# Mutations at the interface of a minibinder and a peptidase M23 domain

A phenylalanine, flanked in its strand by a histidine and a threonine, is the landmark of the site studied here. The target was a peptidase M23 domain-containing protein from Microbacteriaceae, and its partner was a minibinder of 67 residues. All structures and outcomes were computed, and none was measured by experiment.

Target sequence: MPRWSWPVPSPHDVIRGYDAPEMVWSPGHRGIDIAAAPGAIVHAPDSGRVHFTGTVVDRPVLSLEHAGGVLSSFEPVDATVAAGEAVSRGQAIGILRPGHCPESACLHLGARVDGDYVSPLLLLGELPPSVLLPTESLP

Starting binder: MLIIEKISDDVYKATQTLLDGSKIIVRIEKEGDKLIFKTIRVIGNVSLEDLKKNLDEIRDVFLEFVQ

Backbone model:
């Protein structure tokens, strides 16, 4: 069983992958963008506690703290839960708003482990061995 | 609650309000790829450890969500 469940319904179409920055302050993509309709209910990927809710410029954001030094972050999501509130895996935590992906709606999902950004796909159990290893597959 | 406001093209204000009502207020300026915390104001009783944690969080939220 993967540590994280997907925060939006299937299909889990990742339209922009994780792009690890070279340095903490460098450009990159500190999460993944998952296709989902505006108004979609966003669900907690794991049990935990609401770490913060807030607004970054013009977009609502939400972050959860999970066991083992793990944080999740979500944008653009109007939280339906409050900071400090306990949440269960799969619990509705907010409503997806437009604004992150200009051509289609999407959810930005971020993951940090002990303060370091990692690909959320690791926690979702989507290790890509066939994508990384199919050197025998044609181009 | 964390609120980041855009003041101008390269200037932002972050306000973190803690559960006990204390506030951490940061003026953030972008210089190329660098973030400069120009001023840091603390209102209320915030331990040094909590201040460090909140400043790291403000940096991370900015880097994750502000392009």
């Amino acid at each position: 069983m993967p540590r994280w469940s997907w925060p939006v319904p299937s299909p889990h179409d990742v339209i922009r992958g994780y792009d690890a920055p070279e340095m903490v302050w460098s450009p990159g993509h500190r999460g993944i963008d998952i296709a989902a309709a505006p108004g979609a209910i966003v669900h907690a990927p794991d049990s935990g506690r609401v770490h913060f809710t807030g607004t970054v410029v013009d977009r609502p954001v939400l972050s959860l703290e999970h066991a083992g030094g793990v944080l999740s972050s979500f944008e653009p999501v109007d939280a339906t839960v409050a900071a400090g509130e306990a949440v269960s895996r799969g619990q509705a935590i907010g409503i997806l708003r437009p604004g992150h992906c200009p051509e289609s709606a999407c959810l930005h999902l971020g993951a940090r482990v002990d303060g370091d950004y990692v690909s959320p796909l690791l926690l979702l159990g989507e290790l890509p061995p066939s994508v990384l290893l199919p050197t025998e597959s044609l181009p | 609650m964390l609120i980041i406001e855009k003041i101008s093209d390269d200037v932002y204000k972050a306000t973190q309000t803690l559960l006990d009502g204390s506030k951490i207020i940061v003026r953030i300026e972008k210089e190329g790829d660098k973030l400069i915390f120009k001023t840091i104001r603390v209102i209320g009783n915030v331990s040094l450890e909590d201040l460090k944690k909140n400043l790291d969080e403000i940096r991370d939220v900015f880097l994750e969500f502000v392009q």

In the starting model, binder Leu2 and Ile4 formed backbone hydrogen bonds with target Thr53, Thr55 and Val57. The binder's helix laid Glu57 and Val61 on the landmark, Phe52, and Phe65 against target Val56 and Val61, while its Glu57 and Asp60 formed salt bridges with target Arg112. Each variant was made from, and compared with, the best design so far, termed the parent.

## Asp60Glu

The predicted effect of Asp60Glu was a loss of binding. Binder Asp60 had paired with target Arg112 and made a backbone hydrogen bond to Tyr117. Glutamate keeps the charge but adds a methylene, which may have misplaced the carboxylate in this parent, although no reliable complex was obtained to show it.

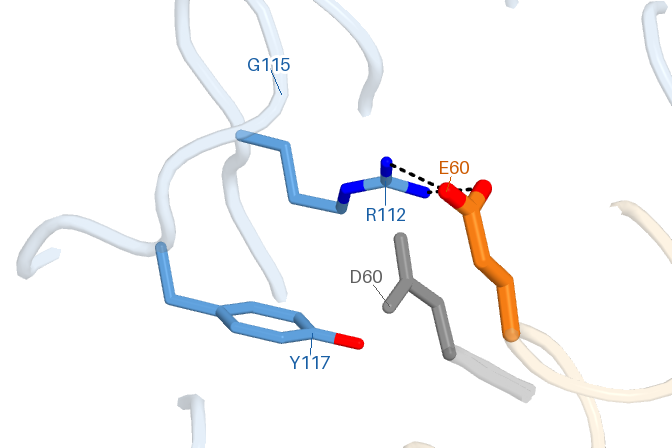
Asp60Glu, with the old side chain in gray, the new in orange, and target Arg112, Gly115 and Tyr117 in blue. Here and below, any dashes link polar atoms that lie close in one sampled model; a bond that most other predictions lack is treated as absent in the text.

## Lys6Glu and Glu64Val

The variant carrying Lys6Glu and Glu64Val had lower predicted affinity than the parent. Binder Lys6 had rested on target Val57, and Glu64 had hydrogen-bonded to target Ser73, His108 and Tyr117. A valine side chain cannot make such bonds, but the variant's placement was uncertain and the two effects could not be separated.

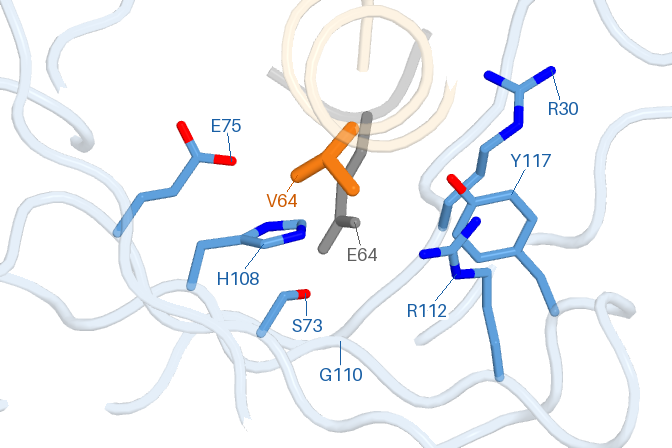
Glu64Val, shown with target Ser73, His108, Tyr117 and their neighbors.

## Leu63Asp

The modeled complex suggested that Leu63Asp left binding about unchanged, so the parent was kept. Binder Leu63 had lain against target Val24, Trp25 and Arg30. Aspartate still met the last two but lost a backbone hydrogen bond to Arg30, and binder Tyr12 left target Val57. A hydrophobic side chain thus seemed dispensable here.

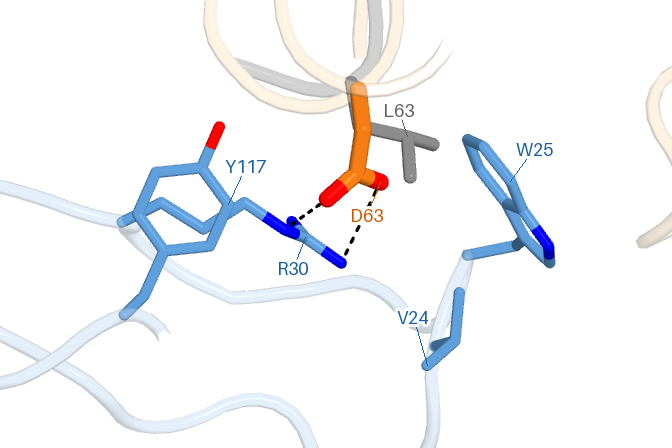
Leu63Asp, shown with target Val24, Trp25, Arg30 and Tyr117.

## Glu57Asn

Within the binder, Glu57Asn made little difference to predicted affinity and was not retained. Glutamate had engaged target His51, Phe52 and Arg112. The binder now docked differently, with asparagine touching target Pro27 and hydrogen-bonding to Arg30 and the Trp25 backbone. The tie therefore said little about how asparagine would suit the original site.

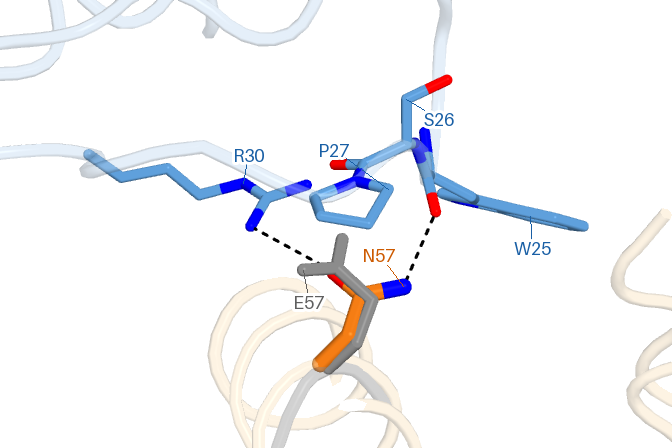
Glu57Asn, with the old binder laid onto the new pose beside target Trp25, Ser26, Pro27 and Arg30.

## Glu64Leu

For Glu64Leu, the prediction was a loss of binding, and no dependable arrangement of the complex emerged. Leucine is close to glutamate in size but has no polar tip, so the likely cost was the hydrogen bonding to target Ser73, His108 and Tyr117.

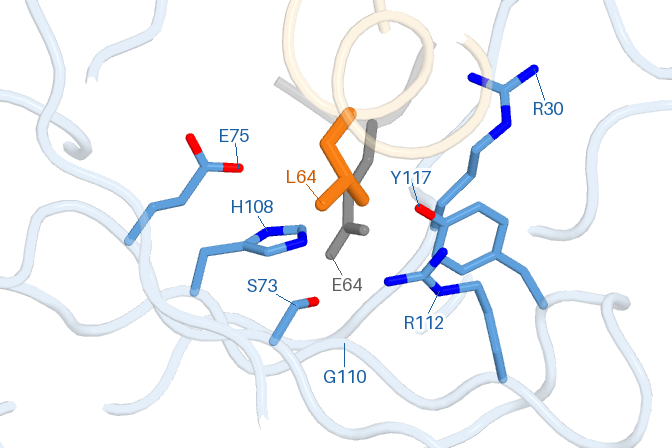
Glu64Leu among target residues including Ser73, His108 and Tyr117.

## Glu57Arg and Val61Ser

With Glu57Arg and Val61Ser together, computed affinity fell below the parent's. Both original residues had covered target Phe52. Arginine would bring a positive charge toward target Arg112, and serine would offer the aromatic ring less nonpolar surface. Either could have mattered, but the variant could not be positioned with confidence.

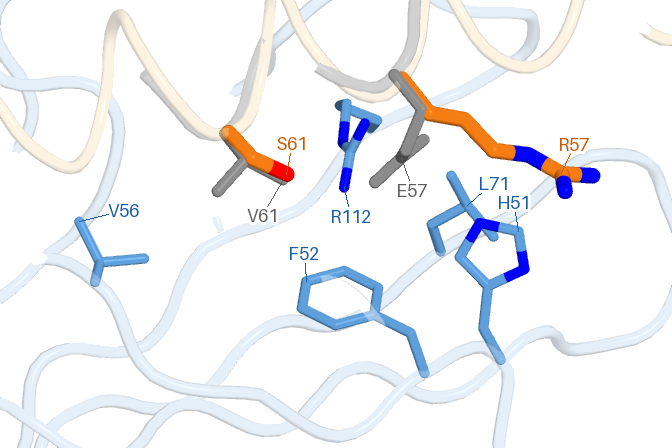
Glu57Arg and Val61Ser, laid onto the parent's pose near target His51, Phe52 and Arg112.

## Leu2Phe

Modeling suggested that Leu2Phe neither tightened nor loosened binding appreciably, and the parent stood. The backbone bonds to target Thr53 and Thr55 persisted, and the new ring reached Phe52. Among other shifts, binder Phe65 traded target Val61, Glu75 and His108 for Val57, and binder Glu64 approached the like-charged target Glu75. Gains and losses may have canceled.

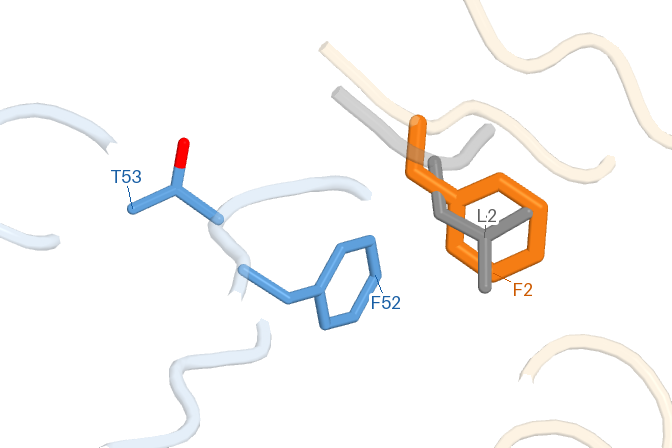
Leu2Phe, shown with target Phe52 and Thr53.

## Glu57Leu

The Glu57Leu mutation increased the binder's predicted affinity, and this variant became the parent. Leucine gave up the hydrogen bond to target His51 and the salt bridge to Arg112 but stayed on Phe52. Binder Asp60 settled against Arg112, while binder Tyr12 and Leu63 lost their packing with target Val57 and Arg30, respectively. A hydrocarbon probably suited the aromatic ring better than a carboxylate, which is costly to remove from water.

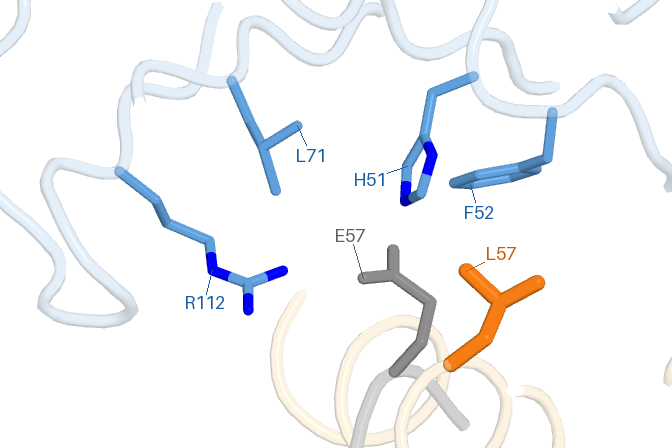
Glu57Leu, shown with target His51, Phe52, Leu71 and Arg112.

## Leu35Phe and Arg59Trp

The prediction for Leu35Phe with Arg59Trp was a large loss of binding. Binder Leu35, in the fourth strand, and Arg59, in the helix, had both leaned on target Trp25. Two bulky rings may have crowded that contact or strained the binder's fold, but no trustworthy model was available to decide.

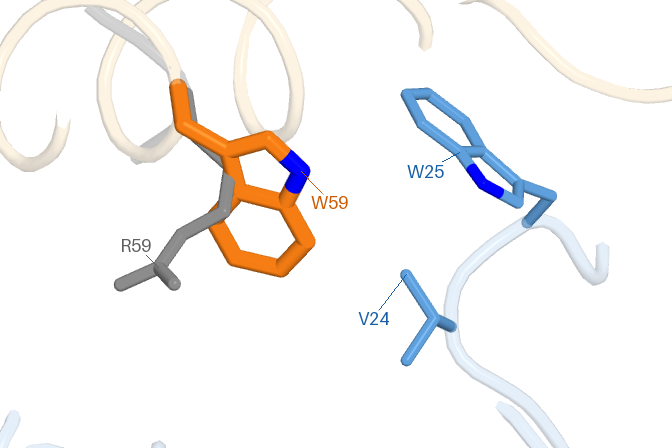
Arg59Trp, shown with target Val24 and Trp25.

## Glu64Met

The Glu64Met variant had far lower computed affinity than the parent and no well-defined binding mode. Methionine is long and flexible but a poor hydrogen-bond partner for target Ser73, His108 and Tyr117. As with leucine, nonpolar bulk appeared insufficient at this position.

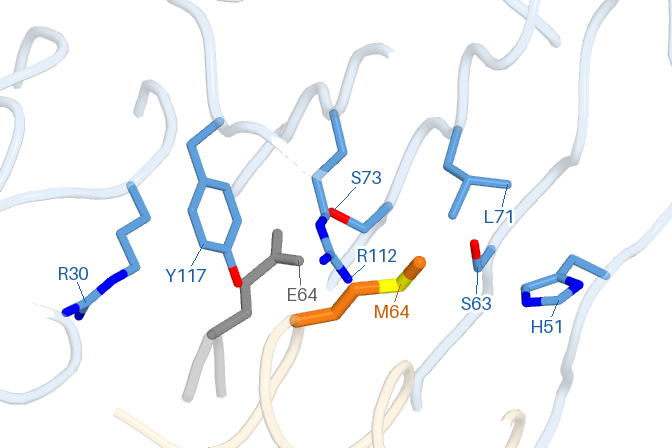
Glu64Met among target residues including Ser73, Arg112 and Tyr117.

## Met1Ile and Asp33Glu

The calculations suggested that Met1Ile with Asp33Glu greatly loosened binding, leaving the binder's placement unresolved. Binder Met1 had only grazed target Thr53 and Gly54, and binder Asp33, in a loop, had scarcely reached target Trp25. Such marginal contacts did not explain the size of the loss.

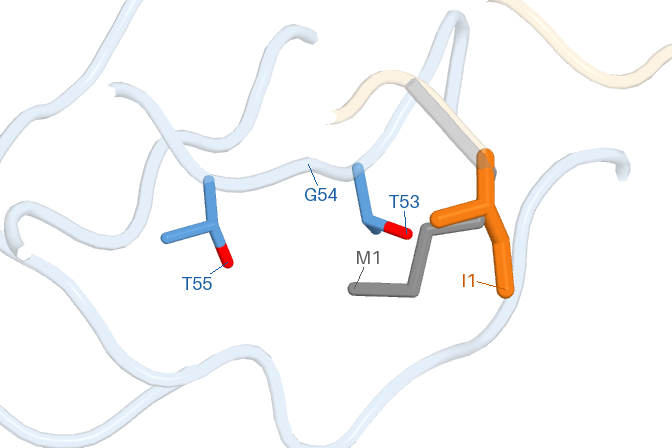
Met1Ile, shown with target Thr53, Gly54 and Thr55.

## Glu64Lys

Within the binder, Glu64Lys greatly increased predicted affinity and was carried forward. Glutamate's side-chain bonds to target Ser73, His108 and Tyr117 gave way to a lysine lying along Arg112 and Tyr117, with a backbone hydrogen bond to the latter. Binder Tyr12, Leu57 and Phe65 gained contact with target Val57, His51 and Phe52, respectively, while binder Ile4, Lys6 and Leu35 eased away from target Val56, Val57 and Trp25.

The gain came despite the nearby positive charge of Arg112. Lysine's methylenes may have supplied packing while its charged tip stayed hydrated, a combination unavailable to leucine or methionine. The wider resettling of the interface may also have contributed.

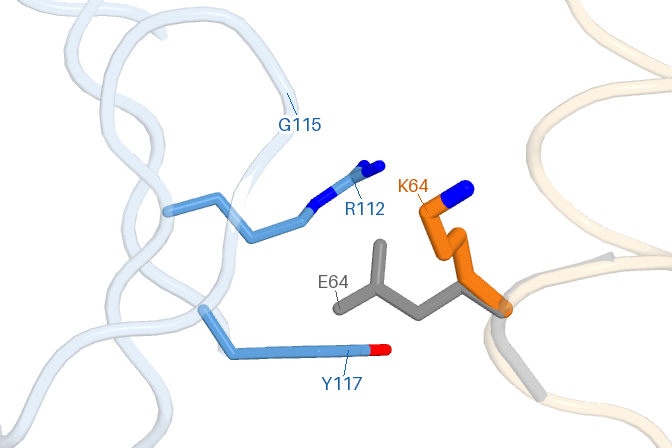
Glu64Lys, with the old binder laid onto the new pose beside target Arg112, Gly115 and Tyr117.

## Lys6Phe

The computed result of Lys6Phe was a large loss of binding. Both side chains merely brushed target Val57, so the contacts offered no explanation. The cost may have lain within the binder, whose first strand had exchanged a charged group for a hydrophobic ring.

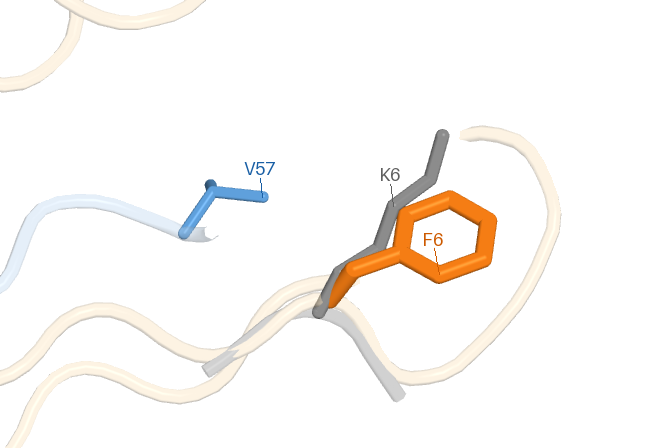
Lys6Phe, shown with target Val57.

## Lys38Pro and Asp60Glu

The variant combining Lys38Pro and Asp60Glu had higher predicted affinity than the parent and replaced it. Binder position 38, in a loop, had no lasting target contact before or after. Glu60 kept the salt bridge to target Arg112 and also reached His51, adding packing and a hydrogen bond, while binder Lys64 gained a hydrogen bond to the backbone of target Gly115.

Asp60Glu alone had been unfavorable in the starting design. Its extra reach may have become useful once binder Glu57 no longer occupied His51, but a contribution from the proline could not be excluded.

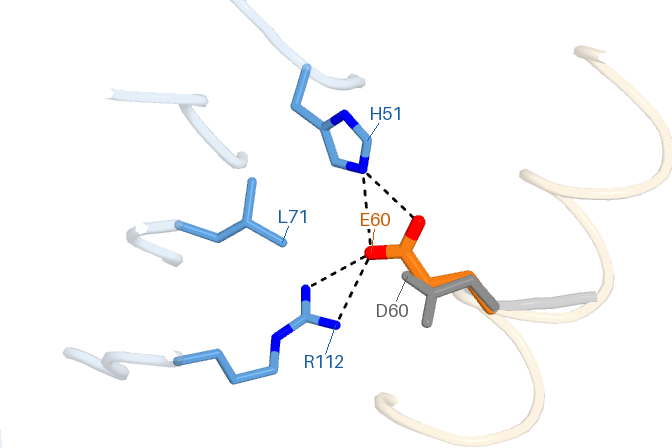
Asp60Glu, shown with target His51, Leu71 and Arg112.

## Leu2Ile

The modeled complex suggested that Leu2Ile loosened binding sharply. Isoleucine preserved the strand pairing and touched target Phe52, and binder Lys6 and Leu63 gained packing on target Val57 and Trp25. However, binder Met1 left target Gly54, and binder Lys64 lost its bond to target Gly115. Since phenylalanine had reached Phe52 without penalty in an earlier parent, isoleucine's branching next to the backbone was a more plausible cause than that contact.

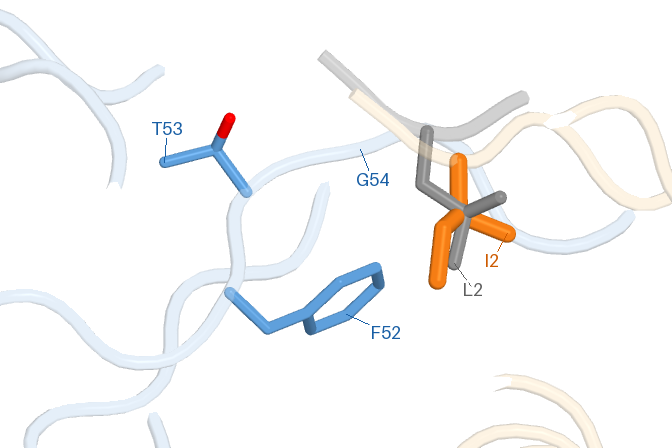
Leu2Ile, shown with target Phe52, Thr53 and Gly54.

## Leu2Lys and Phe65His

Together, Leu2Lys and Phe65His greatly decreased the binder's predicted affinity, and no convincing complex was found. Binder Phe65 had nestled among target Phe52, Val56, Val61 and Ser73, a largely nonpolar patch that would probably suit the smaller, polar histidine poorly. Lysine might also have disturbed the pairing with target Thr53 and Thr55, so neither mutation could be blamed alone.

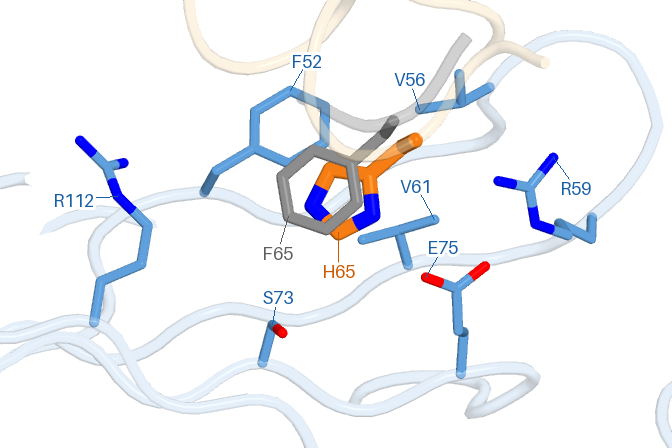
Phe65His among target residues including Phe52, Val56, Val61 and Ser73.

## Lys64Asp

For Lys64Asp, the prediction was a large loss of binding, with the docking left uncertain. An acid might seem a natural partner for target Arg112, but aspartate was probably too short to lie along Arg112 and Tyr117, and it could not donate lysine's hydrogen bond to the Gly115 backbone.

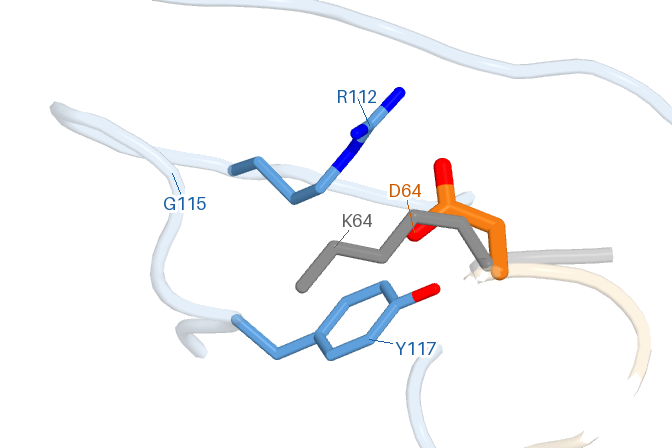
Lys64Asp, laid onto the parent's pose beside target Arg112, Gly115 and Tyr117.

## Glu60Asp and Phe65Tyr

With Glu60Asp and Phe65Tyr, expected affinity decreased relative to the parent. Aspartate held the salt bridge to target Arg112 but no longer reached His51, and binder Lys64 lost its bond to target Gly115. Tyrosine reproduced phenylalanine's contacts. This pattern pointed toward the shorter acid, although placing a hydroxyl in a nonpolar patch may also have been costly.

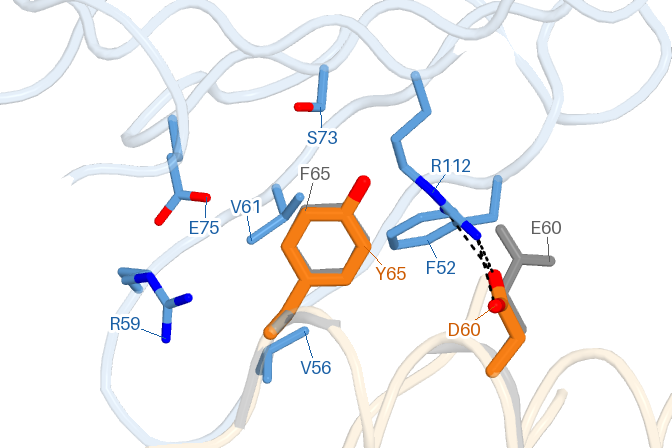
Phe65Tyr and Glu60Asp among target residues including Phe52, Val56, Val61 and Arg112.

## Leu19Lys

Modeling suggested that Leu19Lys left binding essentially as it was, and the parent was kept. Neither side chain at this binder loop position made persistent contact with the target, consistent with the neutral result.

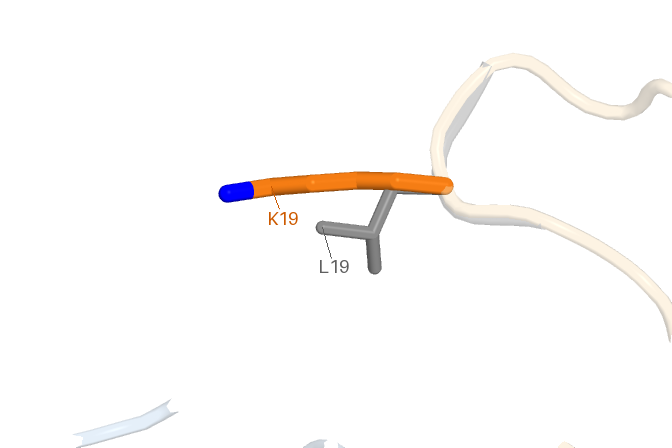
Leu19Lys, with no target residue near enough to be drawn.

## The resulting design and the preferences of the site

The best design carried Lys38Pro, Glu57Leu, Asp60Glu and Glu64Lys. Its predicted binding was far better than that of the starting design, and its interface was modeled with confidence.

Final binder: MLIIEKISDDVYKATQTLLDGSKIIVRIEKEGDKLIFPTIRVIGNVSLEDLKKNLDLIREVFLKFVQ

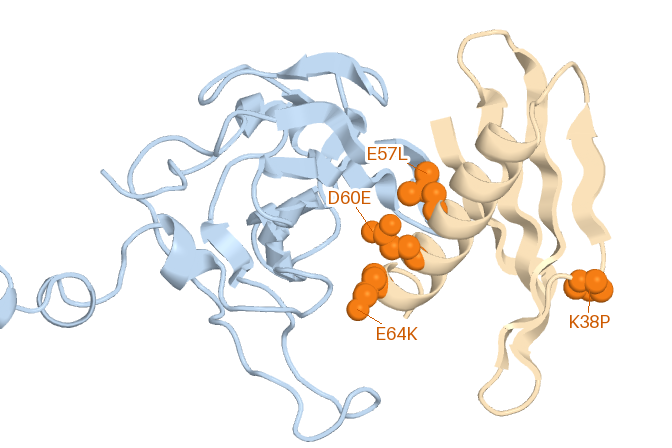
The final complex, with the target in pale blue, the binder in pale orange, and side chains that differ from the start as orange spheres.

The predictions favored a binder that paired a strand with target Thr53, Thr55 and Val57 through the backbone of positions 2 and 4, and that covered target Phe52 with a nonpolar helix face of Leu57, Val61 and Phe65, the last extending to target Val56 and Val61. Beside this patch they favored long, charged side chains. Lysine at binder position 64 lay along target Arg112 and Tyr117, and glutamate at 60 spanned target His51 and Arg112, although it was favored only in company with the other retained mutations.

The predictions argued against nonpolar residues or aspartate at binder position 64, isoleucine at 2 and phenylalanine at 6. Added bulk at 35 and 59 and more polar residues at 61 or 65 were also disfavored, though tested only in double mutants. Charge pairing alone was a poor guide to this target, since predicted binding improved both when a salt bridge to Arg112 was surrendered and when a lysine was placed beside it.